User: What is the target?

Reply: It is an ANTAR domain-containing protein from Candidatus Scatomorpha, and the sequence may cover just one domain. The site in question is mostly helical, with some loop residues.

User: My binder is a nanobody, and these are the sequences.

Target: MLVEEIRLVNRAKLILIKMRGMSEGEAHRFIVRSAMDRCVRKRAVAQEIIDYHEKYEEKRGSTRNAEGNSHRP

Starting nanobody: QVQLQESGGGLVQTGGSLRLSCKASGRTSSISSVAWSRQAPGKQREFVASINNLFGDTYYSGSVKGRFTVSRDNAKETVYLQMNDLKPEDSAVYYCAATVLVEDSYRVTRDEYWGRGTQVTVSS

Computed backbone of the complex, before any changes:
Amino acid sequence: MLVEEIRLVNRAKLILIKMRGMSEGEAHRFIVRSAMDRCVRKRAVAQEIIDYHEKYEEKRGSTRNAEGNSHRP
Amino acid sequence: QVQLQESGGGLVQTGGSLRLSCKASGRTSSISSVAWSRQAPGKQREFVASINNLFGDTYYSGSVKGRFTVSRDNAKETVYLQMNDLKPEDSAVYYCAATVLVEDSYRVTRDEYWGRGTQVTVSS
């Protein structure tokens, strides 16, 4: 598993724990089962969870044309 | 690829009800969410409702909240829009759109697929 994938999966687990009340084990199994059932990698499921969380945390903030580097304003 | 087909539109009296269907085919396991939008003549397309695949969470525009319900039947690969207490201002072409996960060797991106639309006309 790539380092990037591990980081995405861990971030997604934290979101599931905080926002959905899952245990760490439940969050892990959710990601693994979703990836398996949909024939996609765990990274894809993790990114989907992260993107879903960001969509609901977003306050209709302005769209930035410089999104190619998200670390810059 | 994903294909979407809307159905269930038609002519209905004010206060009436309709149920729209959005049937998905193709690589449907990659669908992340389905949204309903509508467009009346001379107006910009507007968001109506959506449902996500991960949790089944639903979202509604303010103009339809309390009157419309979006739901999903995974066995039939179909998303429904139940429209109650219809008003003349609900008249529009209704479109469903799917956000789909797209994989390559190193990235996950998203594509959006749209149906052809179904006409809803609410008479006085």

How are mutations judged?

Reply: Each candidate is compared with the template, the best design so far. Structures and outcomes alike are computed, not measured. Numbering runs sequentially along each chain, with no antibody scheme. The starting nanobody has no reliably predicted position on the target.

User: Does binding get worse or better with serine 32 to tyrosine?

Reply: Worse, most likely. A small polar side chain in CDR1 becomes a bulky ring, but neither version docks convincingly, so contacts cannot explain the drop.

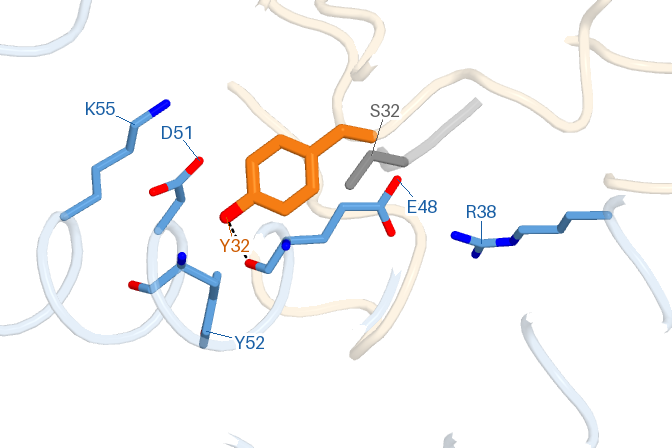
Serine 32 to tyrosine near target Arg38, Glu48, Asp51, Tyr52 and Lys55, with the old side chain gray, the new one orange and target residues blue. These views use one predicted model apiece and draw its polar contacts as dashes; the text counts only contacts that most of the models share.

User: Is asparagine 53 to aspartate likely to strengthen binding?

Reply: No, it probably weakens it. This CDR2 mutation keeps the shape but trades a hydrogen bond donor for a negative charge. Placement stays uncertain, so no target partner can be blamed.

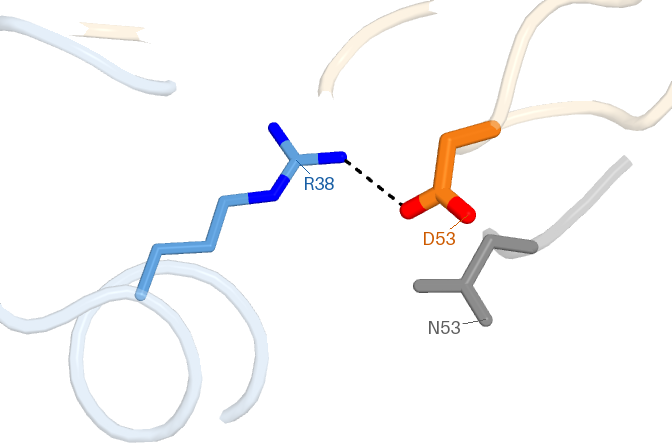
Asparagine 53 to aspartate, with target Arg38.

User: Suppose someone swaps valine 108 to leucine. Is that an upgrade?

Reply: No, a predicted downgrade. The CDR3 side chain stays hydrophobic and grows by one carbon, with no dependable contacts before or after.

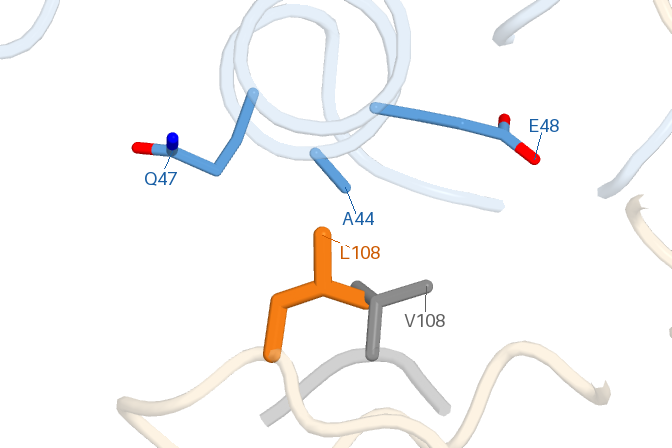
Valine 108 to leucine, with target Ala44, Gln47 and Glu48.

User: I'm worried phenylalanine 55 to glutamine might wreck binding. Should I be?

Reply: Yes, binding is predicted to worsen. CDR2 gives up an aromatic ring for a flexible amide. Losing hydrophobic surface may matter, though neither model is settled enough to show it.

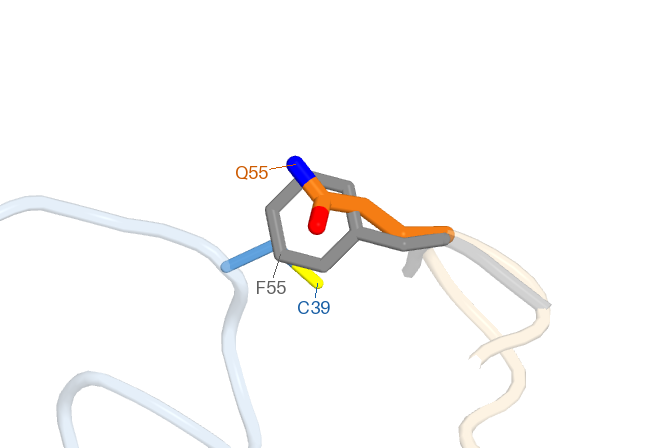
Phenylalanine 55 to glutamine, with target Cys39 and the old binder laid onto the new pose.

User: Does phenylalanine 55 to threonine give better affinity than the template has?

Reply: No, poorer predicted affinity. A short polar side chain also fails to replace the ring, and the docking remains unresolved.

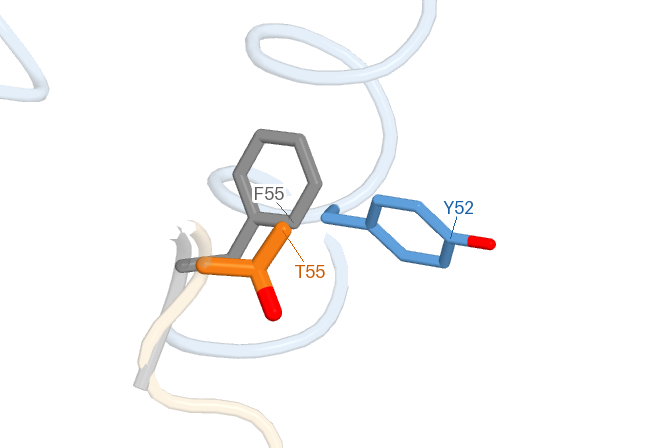
Phenylalanine 55 to threonine, with target Tyr52 and the old binder laid onto the new pose.

User: If I change tyrosine 106 to leucine, does binding suffer?

Reply: No, it is expected to hold steady. Removing this CDR3 ring and its hydroxyl makes little difference, although tolerance means little while the nanobody lacks a defined position. Tyr106 stays.

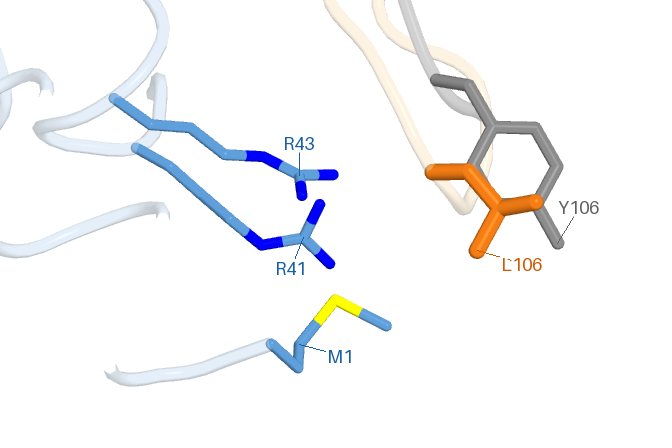
Tyrosine 106 to leucine, with target Met1, Arg41 and Arg43.

User: Can you tell me whether leucine 54 to arginine makes binding worse or better?

Reply: Worse, most likely. A long, charged side chain replaces a compact hydrophobic one in CDR2. Neither has contacts firm enough to interpret.

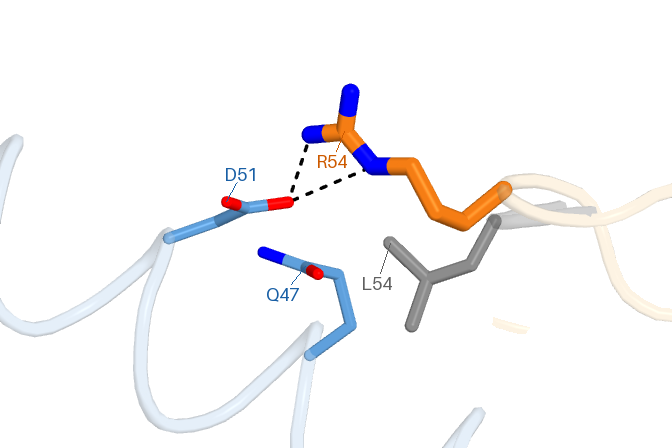
Leucine 54 to arginine, with target Gln47 and Asp51 and the old binder laid onto the new pose.

User: Is leucine 54 to tyrosine likely to strengthen binding?

Reply: No, it probably weakens it, and the placement is still unsure. Arginine and tyrosine are both larger and more polar than leucine, so this position may prefer something modest and greasy.

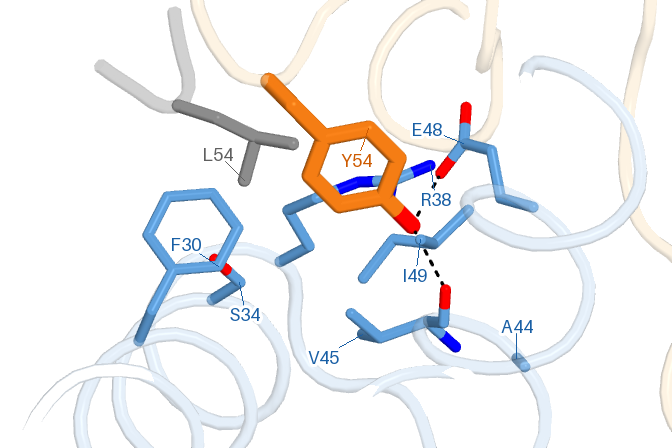
Leucine 54 to tyrosine, with target Phe30, Ser34, Arg38, Ala44, Val45, Glu48 and Ile49.

User: Would swapping serine 30 to threonine be an upgrade?

Reply: Yes, a predicted upgrade. The nanobody now takes up a credible position, with Thr30 in CDR1 just grazing target Arg38. So light a touch hardly explains the gain; the branched side chain may instead steady the loop. This candidate becomes the template.

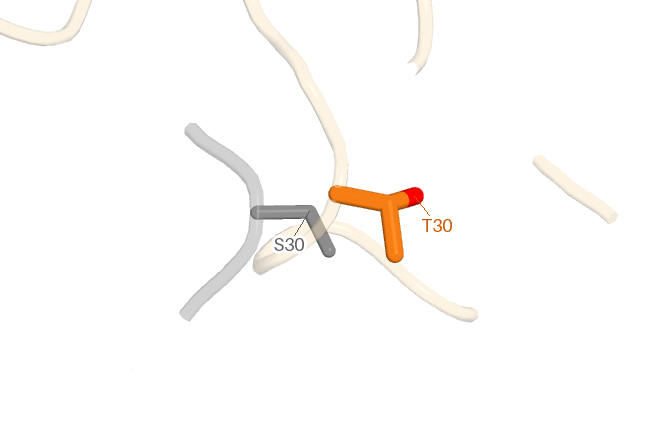
Serine 30 to threonine, with no target residue close enough to be drawn.

User: Should I worry that glutamate 103 to arginine might wreck binding?

Reply: Yes, binding is predicted to worsen. Glu103 in CDR3 rests against target Arg41 and Ala44, and with arginine the model can no longer place the nanobody reliably. A positive charge beside a target arginine is plausibly repelled.

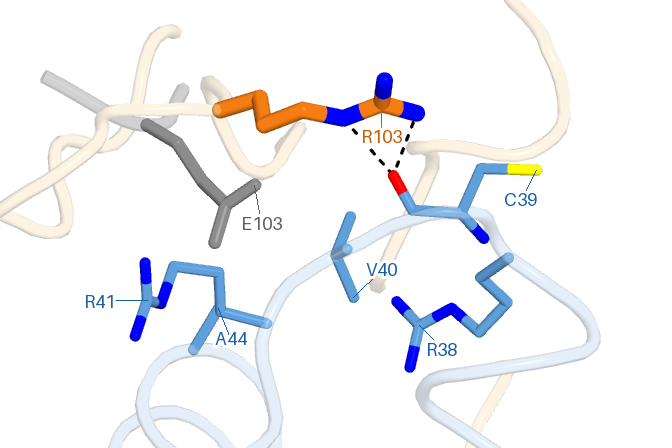
Glutamate 103 to arginine, with target Arg38, Cys39, Val40, Arg41 and Ala44.

User: Does threonine 99 to serine beat the template on affinity?

Reply: No, predicted affinity is about equal. Neither side chain at this CDR3 position keeps in touch with the target. The nanobody shifts and its Glu103 comes away from target Ala44, at no clear cost. Thr99 stays.

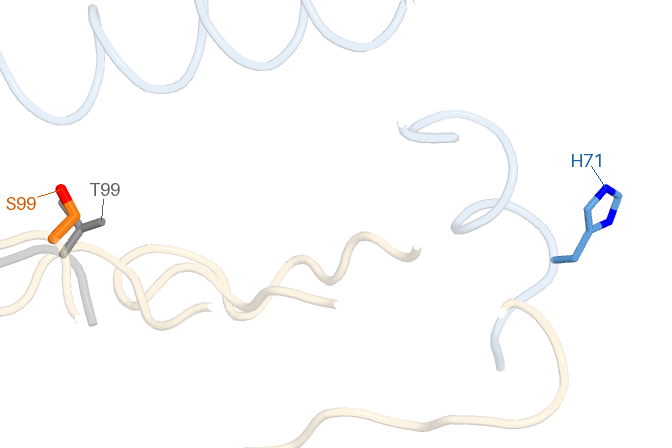
Threonine 99 to serine, with target His71.

User: If I change phenylalanine 55 to leucine, does binding suffer?

Reply: Yes, it is predicted to suffer badly. In this template, Phe55 nestles against target Leu16, Arg20, Phe30 and Tyr52, and leucine leaves the docking uncertain. Hydrophobicity alone seems insufficient: the patch probably needs a broad, flat ring to meet its aromatic residues and arginine.

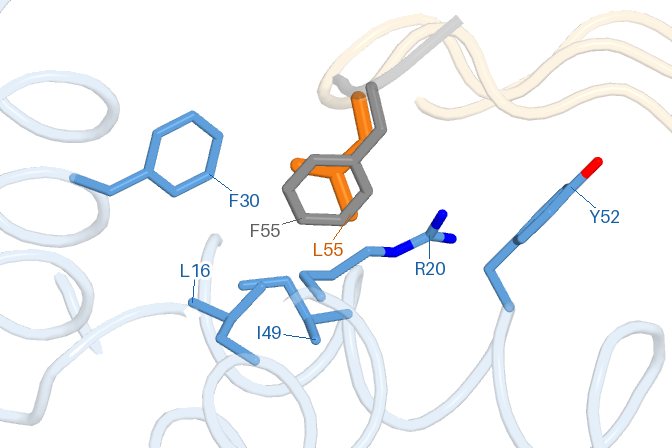
Phenylalanine 55 to leucine, with target Leu16, Arg20, Phe30, Ile49 and Tyr52.

User: And does binding get worse or better with phenylalanine 55 to aspartate?

Reply: Much worse, most likely. The ring's packing goes, along with any trustworthy placement. Aspartate could in principle pair with target Arg20, but it is short and costly to bury. Every replacement tried here lacks the ring, which is probably the shared problem.

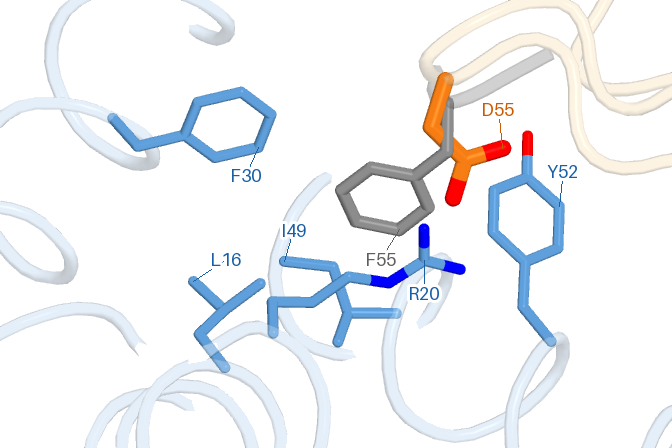
Phenylalanine 55 to aspartate, laid onto the earlier design's pose, with target Leu16, Arg20, Phe30, Ile49 and Tyr52.

User: Is serine 29 to glycine likely to strengthen binding?

Reply: Yes, likely. This CDR1 residue hydrogen bonds to target Arg38 through its backbone, so the bond survives losing the side chain. The nanobody moves, and its Tyr106 leaves target Met1. No new contact accounts for the gain, but glycine's flexibility may let the loop sit more comfortably. The template now carries Gly29 and Thr30.

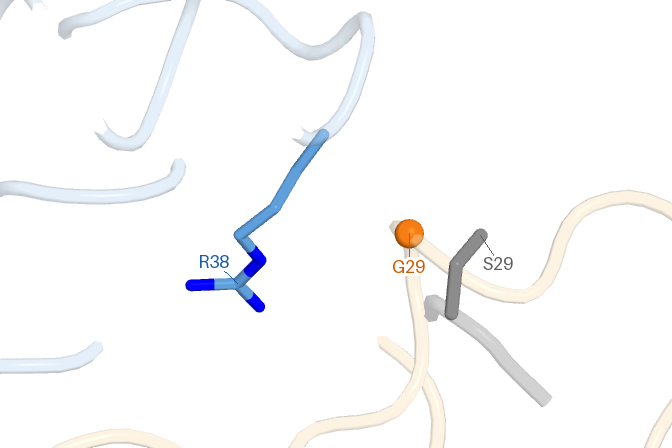
Serine 29 to glycine, with target Arg38.

User: Suppose glutamate 103 to arginine goes into this template. Is that an upgrade?

Reply: No, a predicted downgrade. Glu103 now hydrogen bonds to the backbone of target Arg41, besides packing on that residue and Ala44. Arginine holds no lasting contact. As the nanobody shifts, it also loses the backbone hydrogen bond between its Tyr106 and target Arg43, the packing of its Val108 on target Ala44, and that of its Arg110 on target Asp51. The mutation seems to loosen much of CDR3.

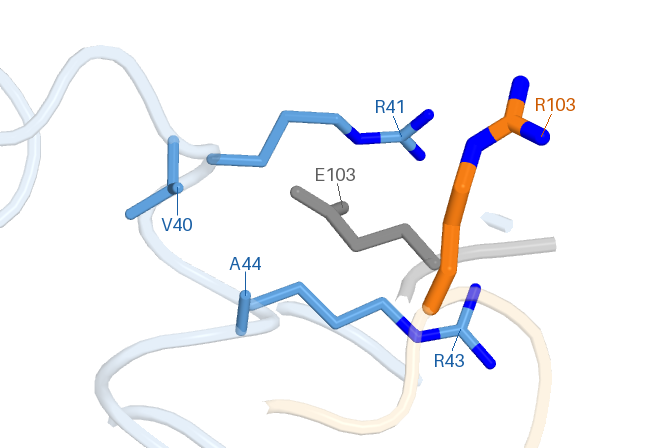
Glutamate 103 to arginine, with target Val40, Arg41, Arg43 and Ala44.

User: I'm worried glutamate 103 to valine might wreck binding. Should I be?

Reply: Yes, binding is predicted to worsen sharply. Valine only brushes target Arg41 and Ala44, and its side chain cannot make glutamate's hydrogen bond. The nanobody repositions, and its Asn52 loses a hydrogen bond to target Tyr52. Valine is neutral, so avoiding repulsion is apparently not enough; the carboxylate itself seems to matter.

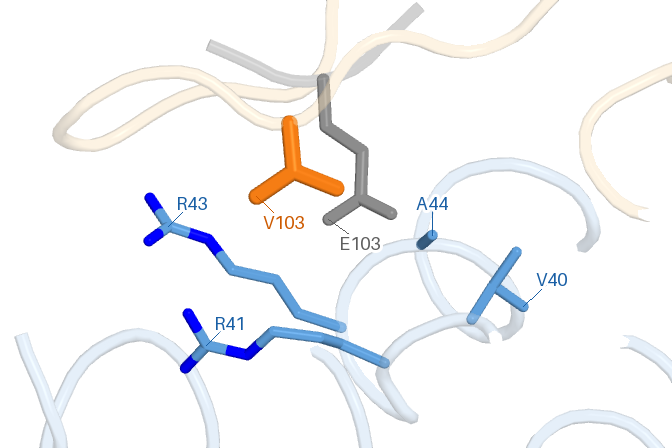
Glutamate 103 to valine, with target Val40, Arg41, Arg43 and Ala44.

User: Does asparagine 52 to proline give better affinity than the template has?

Reply: Yes, better predicted affinity. Asn52 in CDR2 hydrogen bonds to target Tyr52 and leans on it. Proline gives up the bond but packs against both target Tyr52 and Tyr56. Its ring suits aromatic faces and may stiffen the loop.

The fit also changes elsewhere. Binder Leu54 gains packing on target Tyr52, while target Arg43 gains a salt bridge with binder Glu103 and a backbone hydrogen bond with binder Asp104. Binder Tyr106 loses its backbone bond to that arginine, and binder Arg110 stops packing on target Asp51. The benefit may come from this whole rearrangement. Pro52 joins the template.

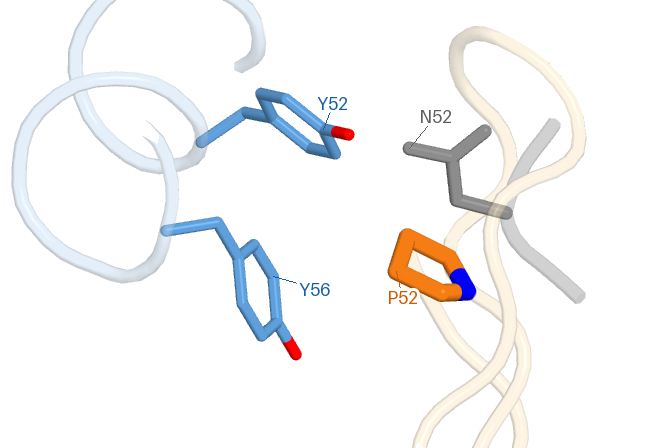
Asparagine 52 to proline, with target Tyr52 and Tyr56.

User: If I now change glutamate 103 to leucine, does binding suffer?

Reply: Yes, it is predicted to suffer heavily. Glu103 packs on target Arg41 and Ala44, hydrogen bonds to the Arg41 backbone and forms the salt bridge with Arg43. Leucine is similar in size but can make neither polar interaction, and no dependable docking remains. As with arginine and valine, the missing carboxylate is the likely cause.

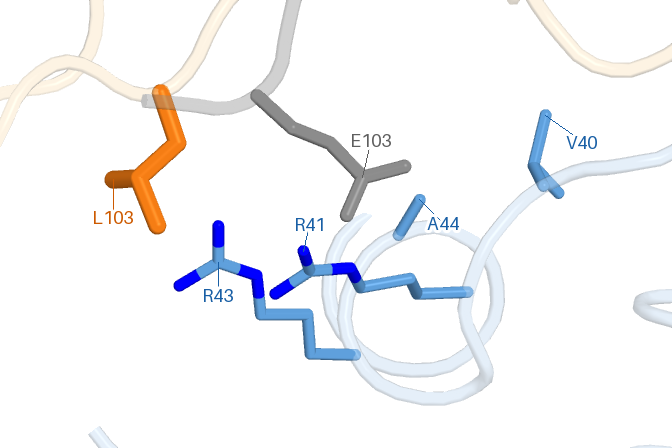
Glutamate 103 to leucine, laid onto the earlier design's pose, with target Val40, Arg41, Arg43 and Ala44.

User: Which design comes out best overall?

Reply: The one combining serine 29 to glycine, serine 30 to threonine and asparagine 52 to proline. It is predicted to bind far better than the start, though confidence in its interface is only moderate.

Final nanobody: QVQLQESGGGLVQTGGSLRLSCKASGRTGTISSVAWSRQAPGKQREFVASIPNLFGDTYYSGSVKGRFTVSRDNAKETVYLQMNDLKPEDSAVYYCAATVLVEDSYRVTRDEYWGRGTQVTVSS

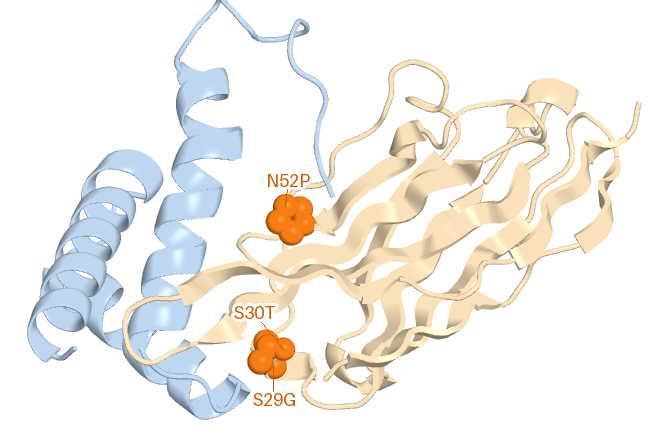
The whole final complex, with the target pale blue, the binder pale orange and side chains that differ from the start as orange spheres.

User: What does this target want from a binder?

Reply: The predictions favor two anchors. One is an aromatic ring, binder Phe55, against target Leu16, Arg20, Phe30 and Tyr52. Beside it, compact nonpolar side chains fit: binder Leu54 meets target Phe30, Glu48, Ile49 and Tyr52, and binder Pro52 meets target Tyr52 and Tyr56. The other anchor is an acid, binder Glu103, at target Arg41 and Arg43, with binder Val108 packing nearby on target Arg43, Ala44 and Gln47.

In CDR1, they favor glycine at 29 and threonine at 30, perhaps for loop shape, since binder Gly29 and Ile31 hold target Arg38 through backbone hydrogen bonds. Binder Ser32 and Asn53 hydrogen bond to target Glu48, which in hindsight may explain why bulk at 32 and an acid at 53 fare poorly. Salt bridges from binder Asp57 to target Arg20 and binder Arg110 to target Asp51 add modelled support, though no candidate tests them.

The predictions argue most firmly against removing the ring at binder position 55 or putting a positive or hydrophobic side chain at 103. They also disfavor larger side chains at 54 and 108, on weaker evidence from candidates that never dock convincingly.